Scientist: The target is a bacterial fluoroacetyl-CoA-specific thioesterase-like domain-containing protein: MRPGLKVGLTVDMPARVERHMKPHLQGQVKHPLYATWAMVYHMETVSRMLLAPYLEAHEEAVGGGVLVKHLRPARVGAPLHVVARLVRVRGGRVYTRTEVHSRGRKLGEGSVLQVVMTRSRFAKLLKEAR

The starting antibody Fv, numbered sequentially along each chain, is: VH: QVQLQESGPGLVKPSETLSLTCTVSGFGNRIGFMHWVRQAPGKGLEWLGVIYVAGYTKYNTPFTSRLTISVDTSKNQFSLKLSSVTAADTAVYYCALLREWYFAHWGQGTLVTVSS VL: EIVLTQSPDFQSVTPKEKVTITCRASQSVQEDLHWYQQKPDQSPKLLIKHANQLDSGIPSRFSGSGSGTDFTLTINSLEAEDAATYYCQQQYGSPATFGQGTKLEIK

Folding the sequences together gives this model.
């Protein structure tokens, strides 16, 4: 990883609850509400945005885990402010704390782990995946 | 607090390329994206485009052939280039930060005059 | 593209009076309409976000209302420093668009 990836680094992005970002649960529910899986997607996306500029040409990052607390509902169409803050880097493991806000209210908070590896190791893992 | 500052030449000749930078300062923040907006003298506000630090860009349709927005992540610096300028491109150029789809922070703006 | 149409384009106003500015969207933006004040030779300043939420540090004489396509900015008891151009803005749809502006001048 390139230098400059320091604890306390923050990145944010705007997002919106898109029509498909509602609960599906194999057809069991059709709430017009922001699904927890979409919140996880937003938290991973902003965390990747934080890390990506520090990956070298021979490096790749993959998701290693996500913790999420879905605190408040929001409707399809709601505007979002998604934030990641770097809290720890240990070897190739990069940990961010994330938050999602809408209209001045926190909708959720979480933690994201990304694992940095060489592209050659990543390619080997792809071949072993079945 | 985030602070945005535009800089670049105030005068550009017709047919040349307008080039601006937006420098971001503030405690511990690294900005993940930057918008550019302009305002011709006595006219309204016009959104030009956005870049995310991962390299994704989106440009307003009239500018897609002439506009390039870029980022230097090591300098926390965003750049705008507009090619083949005419007098119609004379404007104050702003960089701005979008939060929940409203522009929460604006630079002070820099006037660019396109004139022979 | 979502077009925002403000009314009026220009208004000459007396201090202490109530002023109303409207913004109409060509299609629904739900509550995602925002208002800015711009004084001469200054950058725009956010006043109201999401139709009715006053930004931090903005005087309480400013208020916003509306949803869908019809929105209103109200200045209750105008002060001389409120002479400015006012813009509505949306990015519920892409691209971001602004109203054409409403200029307020003091009589």
């Amino acid at each position: 990883m390139r230098p400059g990836l320091k604890v306390g680094l923050t990145v944010d992005m705007p997002a919106r609850v898109e029509r498909h970002m509602k609960p599906h649960l194999q057809g069991q529910v059709k709430h017009p509400l922001y699904a927890t899986w979409a919140m996880v997607y937003h938290m991973e996306t902003v965390s990747r945005m934080l890390l990506a500029p520090y990956l070298e040409a021979h490096e790749e990052a993959v998701g290693g885990g996500v913790l999420v607390k879905h605190l408040r509902p929001a409707r399809v169409g709601a505007p979002l402010h998604v934030v990641a803050r770097l809290v720890r880097v240990r070897g190739g493991r990069v940990y961010t704390r994330t938050e999602v806000h809408s209209r001045g209210r926190k909708l959720g908070e979480g933690s994201v782990l990304q694992v940095v590896m060489t592209r050659s190791r990543f390619a080997k893992l792809l071949k072993e995946a079945r | 607090q985030v602070q945005l500052q535009e800089s670049g030449p105030g005068l550009v000749k017709p047919s040349e390329t307008l080039s601006l930078t937006c420098t971001v300062s503030g405690f511990g923040n690294r900005i993940g994206f930057m918008h550019w907006v302009r305002q011709a003298p006595g006219k309204g506000l016009e959104w030009l485009g956005v870049i995310y630090v991962a390299g994704y860009t989106k440009y307003n349709t009239p500018f897609t052939s002439r506009l390039t927005i870029s980022v230097d992540t090591s300098k926390n610096q965003f750049s705008l280039k507009l090619s083949s300028v005419t007098a119609a491109d004379t404007a104050v150029y702003y960089c701005a930060l979008l939060r929940e789809w409203y522009f929460a922070h604006w630079g002070q703006g820099t006037l660019v005059t396109v004139s022979s | 593209e979502i077009v925002l149409t403000q009314s009026p384009d220009f208004q000459s106003v007396t201090p202490k009076e109530k002023v109303t500015i409207t913004c109409r969207a060509s299609q629904s933006v739900q509550e995602d309409l925002h208002w800015y004040q711009q004084k001469p030779d200054q950058s725009p300043k956010l006043l109201i976000k999401h139709a009715n939420q006053l930004d931090s540090g903005i005087p309480s004489r400013f208020s916003g209302s509306g949803s869908g396509t019809d929105f209103t900015l109200t200045i209750n008891s105008l002060e001389a420093e409120d002479a400015a151009t006012y813009y509505c803005q949306q990015q519920y749809g892409s691209p971001a668009t602004f109203g054409q502006g409403t200029k307020l001048e003091i009589k």

Colleague: All structures and binding effects here are computed predictions rather than measurements.

Scientist: With H: and L: marking the antibody's heavy and light chains, and target residues unprefixed, take H:V53->I + L:Q53->Y. The valine grazes M49 and P53, while the glutamine rests against R103 and hydrogen-bonds to its backbone. Keep, cut, or indifferent?

Colleague: Cut; predicted binding worsens. No reliable bound arrangement emerges, so contacts cannot explain the loss, and neither replacement can be singled out.

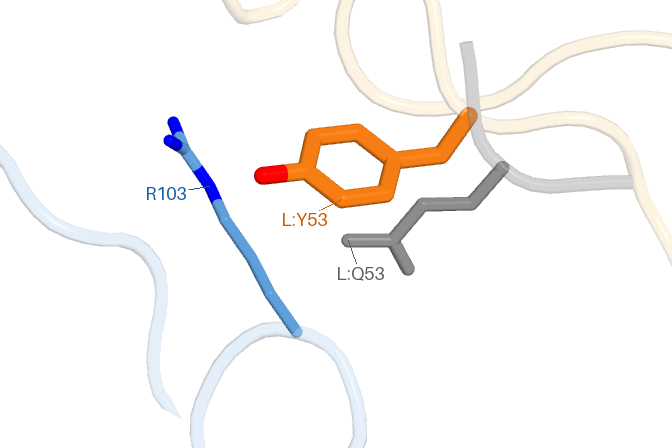
L:Q53->Y beside R103, with the old side chain gray, the new one orange and the target blue. Here and below, any dashes link polar atoms that lie close in one sampled model; only those that persist from model to model count as bonds in the text.

Scientist: Tell me if H:L98->I + H:W101->A compromises binding. Both CDR-H3 residues touch P14, and the tryptophan also covers A15, R16 and P79, hydrogen-bonding to the A15 backbone.

Colleague: No, predicted binding is essentially intact. Isoleucine still meets P14, but alanine only brushes P79, and the L:D32 salt bridge to R16 disappears. New contacts from H:Y52 to P14 and from H:E100 to H101 and R103 may compensate.

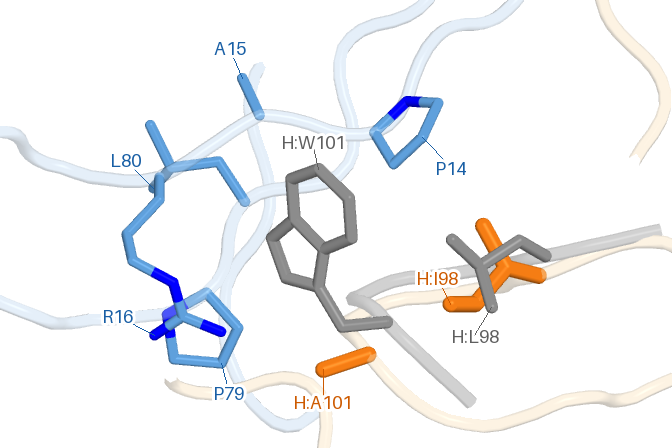
H:L98->I + H:W101->A with P14, A15, R16 and P79.

Scientist: In CDR-H1, H:G28 and H:N29 make no consistent target contact. Were the binder to carry H:G28->L + H:N29->M, how would it fare?

Colleague: It is predicted to be on par with the running best, still the starting design. Leucine skims G8, and methionine skims L9 and T10, probably burying too little hydrophobic surface to matter.

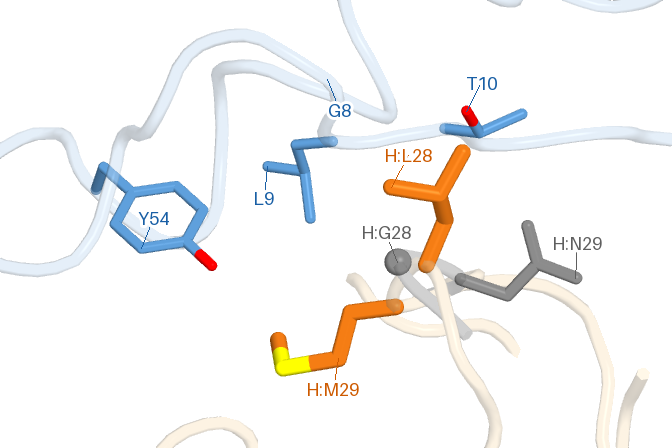
H:G28->L + H:N29->M near G8, L9 and T10.

Scientist: H:F33 lies against D12, M13 and P14, and H:W101 against P14 through R16 and P79. Explain briefly how H:F33->L + H:W101->L changes binding.

Colleague: It erodes predicted binding, leaving no dependable pose to inspect. Removing two aromatic faces together may cost too much packing, though the earlier alanine variant suggests the tryptophan itself is dispensable.

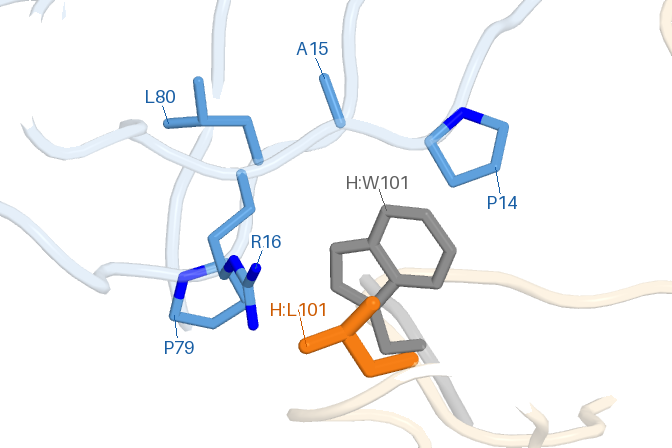
H:W101->L with P14, A15, R16 and P79.

Scientist: H:I31 in CDR-H1 has no lasting hold on the target. Is H:I31->R an upgrade over the running best?

Colleague: Yes, a large predicted upgrade, and it becomes the running best. The arginine leans on L9, and its backbone hydrogen-bonds to those of T10 and D12. H:N29 also pairs with the T10 backbone, H:R30 meets T10, and H:V53 meets V11. The loop appears to align along the target's strand much as a sheet adds a neighbour. Since these bonds use the main chain, the benefit may come more from loop placement than from charge.

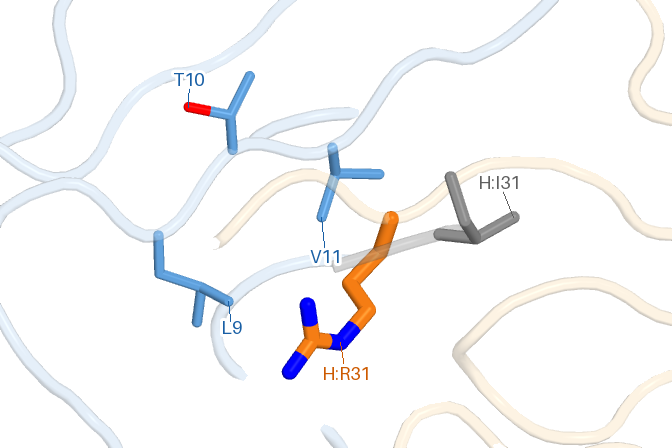
H:I31->R alongside L9, T10 and V11.

Scientist: Next door, H:G32 just reaches D12, and H:F33 now contacts M13, P14 and M49. Does H:G32->S + H:F33->P sacrifice binding strength?

Colleague: No, predicted strength improves, and both replacements carry forward. Serine sits against D12 and hydrogen-bonds to it, while proline keeps P14. H:N29 takes over L9 from H:R31, and H:A54 reaches M49. A hydroxyl suits an aspartate, and proline may steady the loop, but this variant cannot divide the credit.

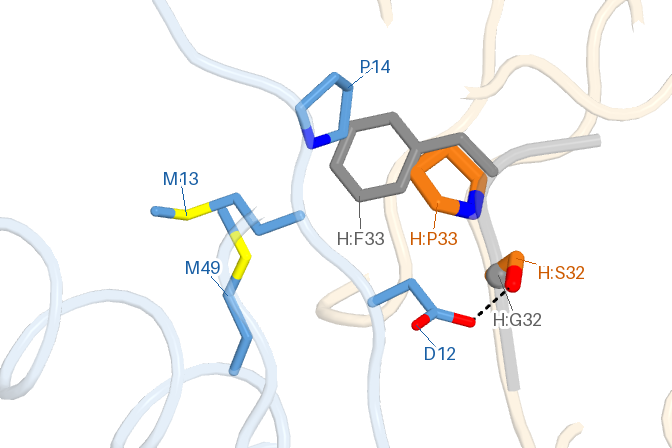
H:G32->S + H:F33->P with D12, M13, P14 and M49.

Scientist: H:P33 rests on P14, and H:R99 in CDR-H3 now only brushes H81. Give me a call on H:P33->Y + H:R99->I: keep, cut, or indifferent?

Colleague: Cut; modelled binding worsens. Tyrosine spreads over D12, M13, P14 and M49, and isoleucine settles against H81. However, packing is lost between H:N29 and L9, H:R30 and D12, and H:A54 and M49. The new contacts may come at the price of displacing their neighbours.

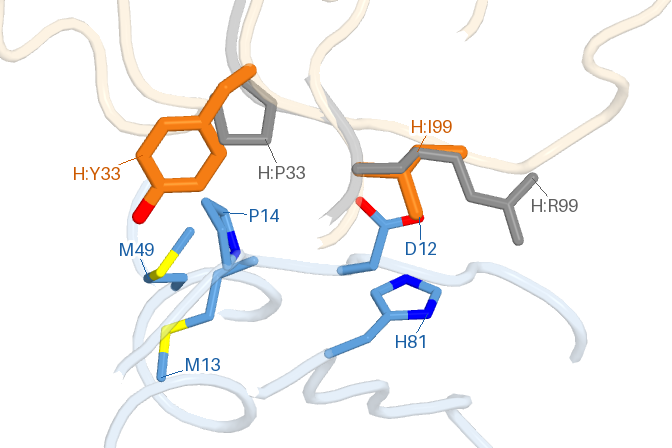
H:P33->Y + H:R99->I with D12, P14, M49 and H81.

Scientist: Tell me if H:S32->G + H:P33->W compromises binding. These are the serine bonded to D12 and the proline against P14.

Colleague: Yes, predicted binding is severely compromised. Glycine gives up the hydrogen bond, tryptophan contacts only P14 despite its size, and H:A54 leaves M49. Both the missing hydroxyl and the added bulk could contribute.

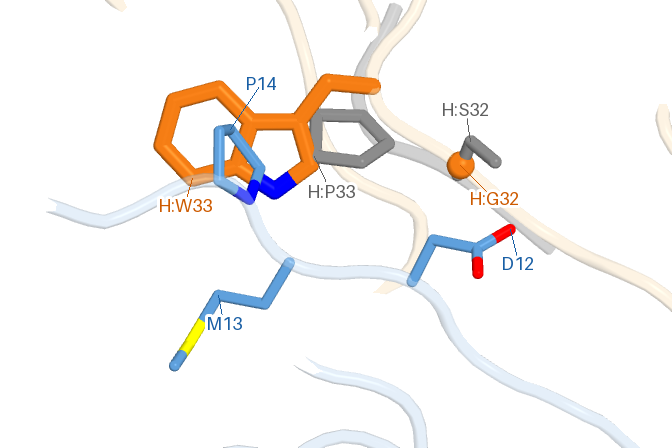
H:S32->G + H:P33->W beside D12, M13 and P14.

Scientist: In CDR-L1, L:D32 forms salt bridges with R16 and R103 and touches P79. How would L:D32->S fare against the running best?

Colleague: About level, by prediction. Serine trades those contacts for a hydrogen bond to R16, while H:R30 loses its packing against D12 and H:P33 its packing against P14. The salt bridges may be worth little overall, since pairing charges means stripping water from them.

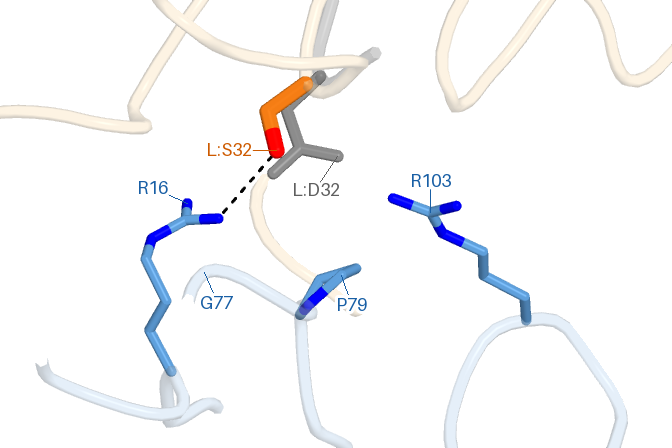
L:D32->S among R16, G77, P79 and R103.

Scientist: For that same aspartate between the two arginines, explain how L:D32->E changes binding.

Colleague: It leaves computed binding about as is, so aspartate stays. The longer acid keeps P79 and the R103 salt bridge but loses R16, and the same heavy-chain packing lapses. Together with serine, this suggests that bridging both arginines is optional.

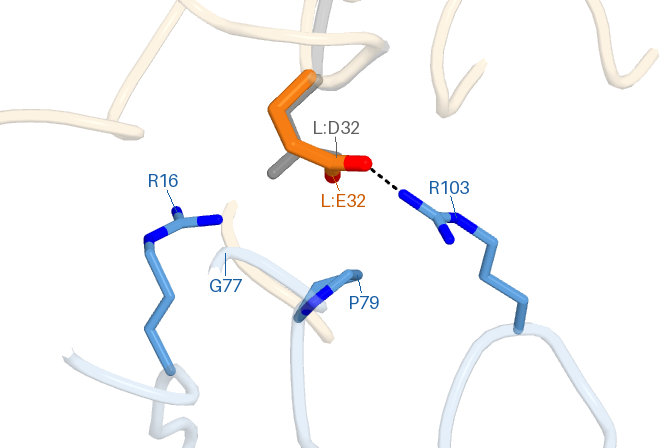
L:D32->E among R16, G77, P79 and R103.

Scientist: H:R30 lies along T10 and D12 and forms a salt bridge with D12, which H:S32 also hydrogen-bonds. Is H:R30->K + H:S32->D an upgrade?

Colleague: No, it's a steep predicted downgrade. Lysine hardly reaches T10 or D12. The new aspartate bonds to the D12 backbone but brings two negative charges together. H:R31 loses its backbone bond to D12, and H:P33 and H:A54 lose their packing, although H:Y52 gains M49. Repulsion and the lost salt bridge could each loosen the loop.

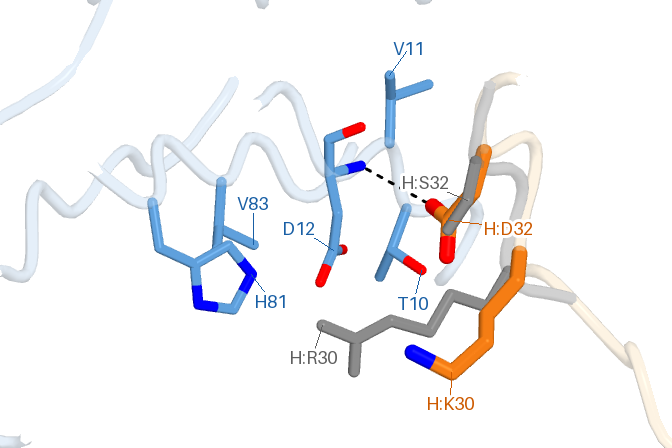
H:R30->K + H:S32->D near T10, V11 and D12.

Scientist: Back to the proline against P14, with H:S32 left in place. Does H:P33->W alone sacrifice binding strength?

Colleague: Yes, a great deal of predicted strength. Tryptophan touches M13 and P14, but H:R30 no longer packs against D12, nor H:A54 against M49. That M49 contact vanishes in each variant that swaps this proline for an aromatic, suggesting that a large ring, or the loss of proline's rigidity, changes how the heavy-chain loops sit.

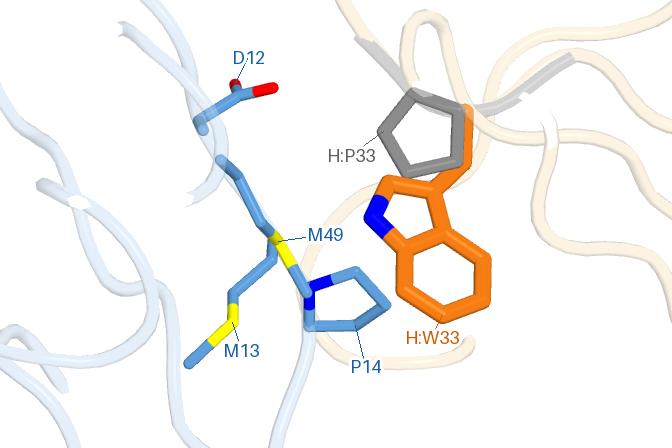
H:P33->W with D12, M13, P14 and M49.

Scientist: H:L98 still touches P14, and H:W101 covers P14 through R16 and P79, bonding to the A15 backbone. Your call on H:L98->N + H:W101->F: keep, cut, or indifferent?

Colleague: Keep; predicted binding improves, making this the running best. Phenylalanine covers the same residues without the hydrogen bond, and asparagine makes no persistent contact. H:Y52 gains P14 and L:Q53 bonds to the R103 backbone, while H:R30 loses packing against D12 but retains its salt bridge. A smaller ring may let nearby loops settle closer, though the asparagine could also be responsible.

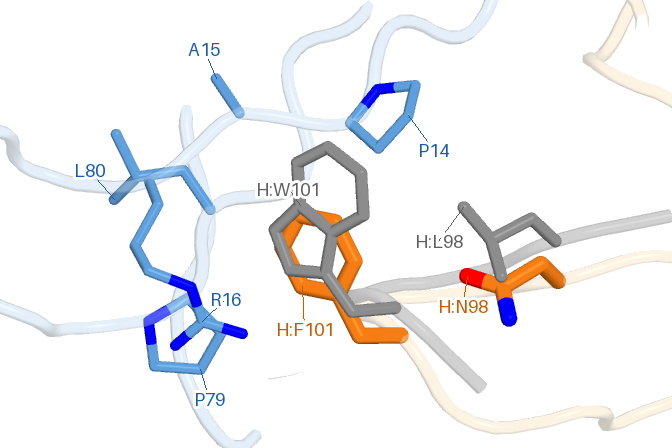
H:L98->N + H:W101->F with P14, A15, R16 and P79.

Scientist: Tell me if H:R30->K + H:E100->K compromises binding. The arginine touches T10 and pairs with D12, while the CDR-H3 glutamate contacts H81 and S102 and hydrogen-bonds to the R103 backbone.

Colleague: Yes, expected binding falls sharply. H:K30 merely grazes T10, and H:K100 retains only H81. H:R99 gains D12, but H:S32, H:P33 and L:H50 all lose some packing. Lysine again fails to keep the D12 salt bridge, and a positive charge near R103 may be unwelcome, but neither replacement appears alone.

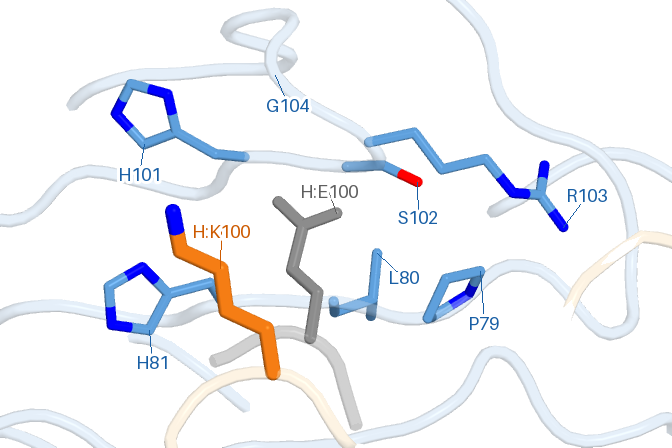
H:E100->K near H81, S102 and R103.

Scientist: Which design comes out best overall?

Colleague: The one carrying H:I31->R + H:G32->S + H:F33->P + H:L98->N + H:W101->F. It is predicted to bind far better than the start, with a confidently modelled interface: VH: QVQLQESGPGLVKPSETLSLTCTVSGFGNRRSPMHWVRQAPGKGLEWLGVIYVAGYTKYNTPFTSRLTISVDTSKNQFSLKLSSVTAADTAVYYCALNREFYFAHWGQGTLVTVSS VL: EIVLTQSPDFQSVTPKEKVTITCRASQSVQEDLHWYQQKPDQSPKLLIKHANQLDSGIPSRFSGSGSGTDFTLTINSLEAEDAATYYCQQQYGSPATFGQGTKLEIK

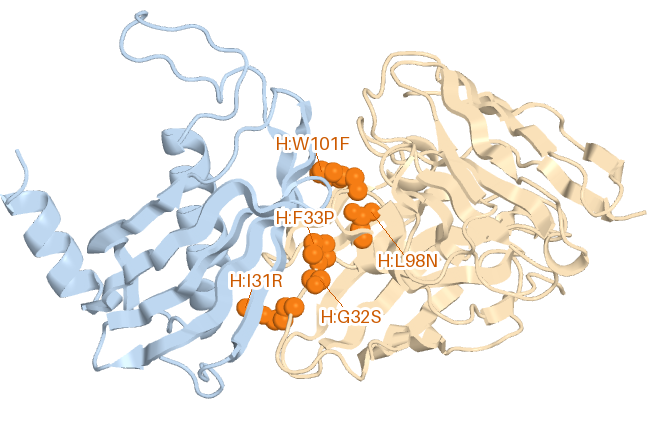
The final complex, with the target pale blue, the binder pale orange and side chains that differ from the start as orange spheres.

Scientist: What does this target want from a binder?

Colleague: The predictions chiefly favor CDR-H1 pairing its backbone with T10 and D12, an arrangement that arrives with H:R31. Around it, they favor H:R30 offering D12 a positive charge, H:S32 offering a small neutral hydrogen-bond donor, and compact H:P33 against P14.

In CDR-H3, the preferred combination has acidic H:E100 by H81, S102 and R103, and a modest aromatic, H:F101, over P14 through R16 and P79, accompanied by H:N98. The light chain meets R16 and R103 with acidic and polar groups, though L:D32 tolerates serine or glutamate.

The predictions argue against bulky aromatics in place of H:P33, especially tryptophan, and against lysine at H:R30 combined with either an acid at H:S32 or lysine at H:E100. They also disfavor the paired replacements at H:V53 and L:Q53, and leucines at both H:F33 and H:W101. Extra local contact seems a poor trade when it disturbs the fit along the target's strand.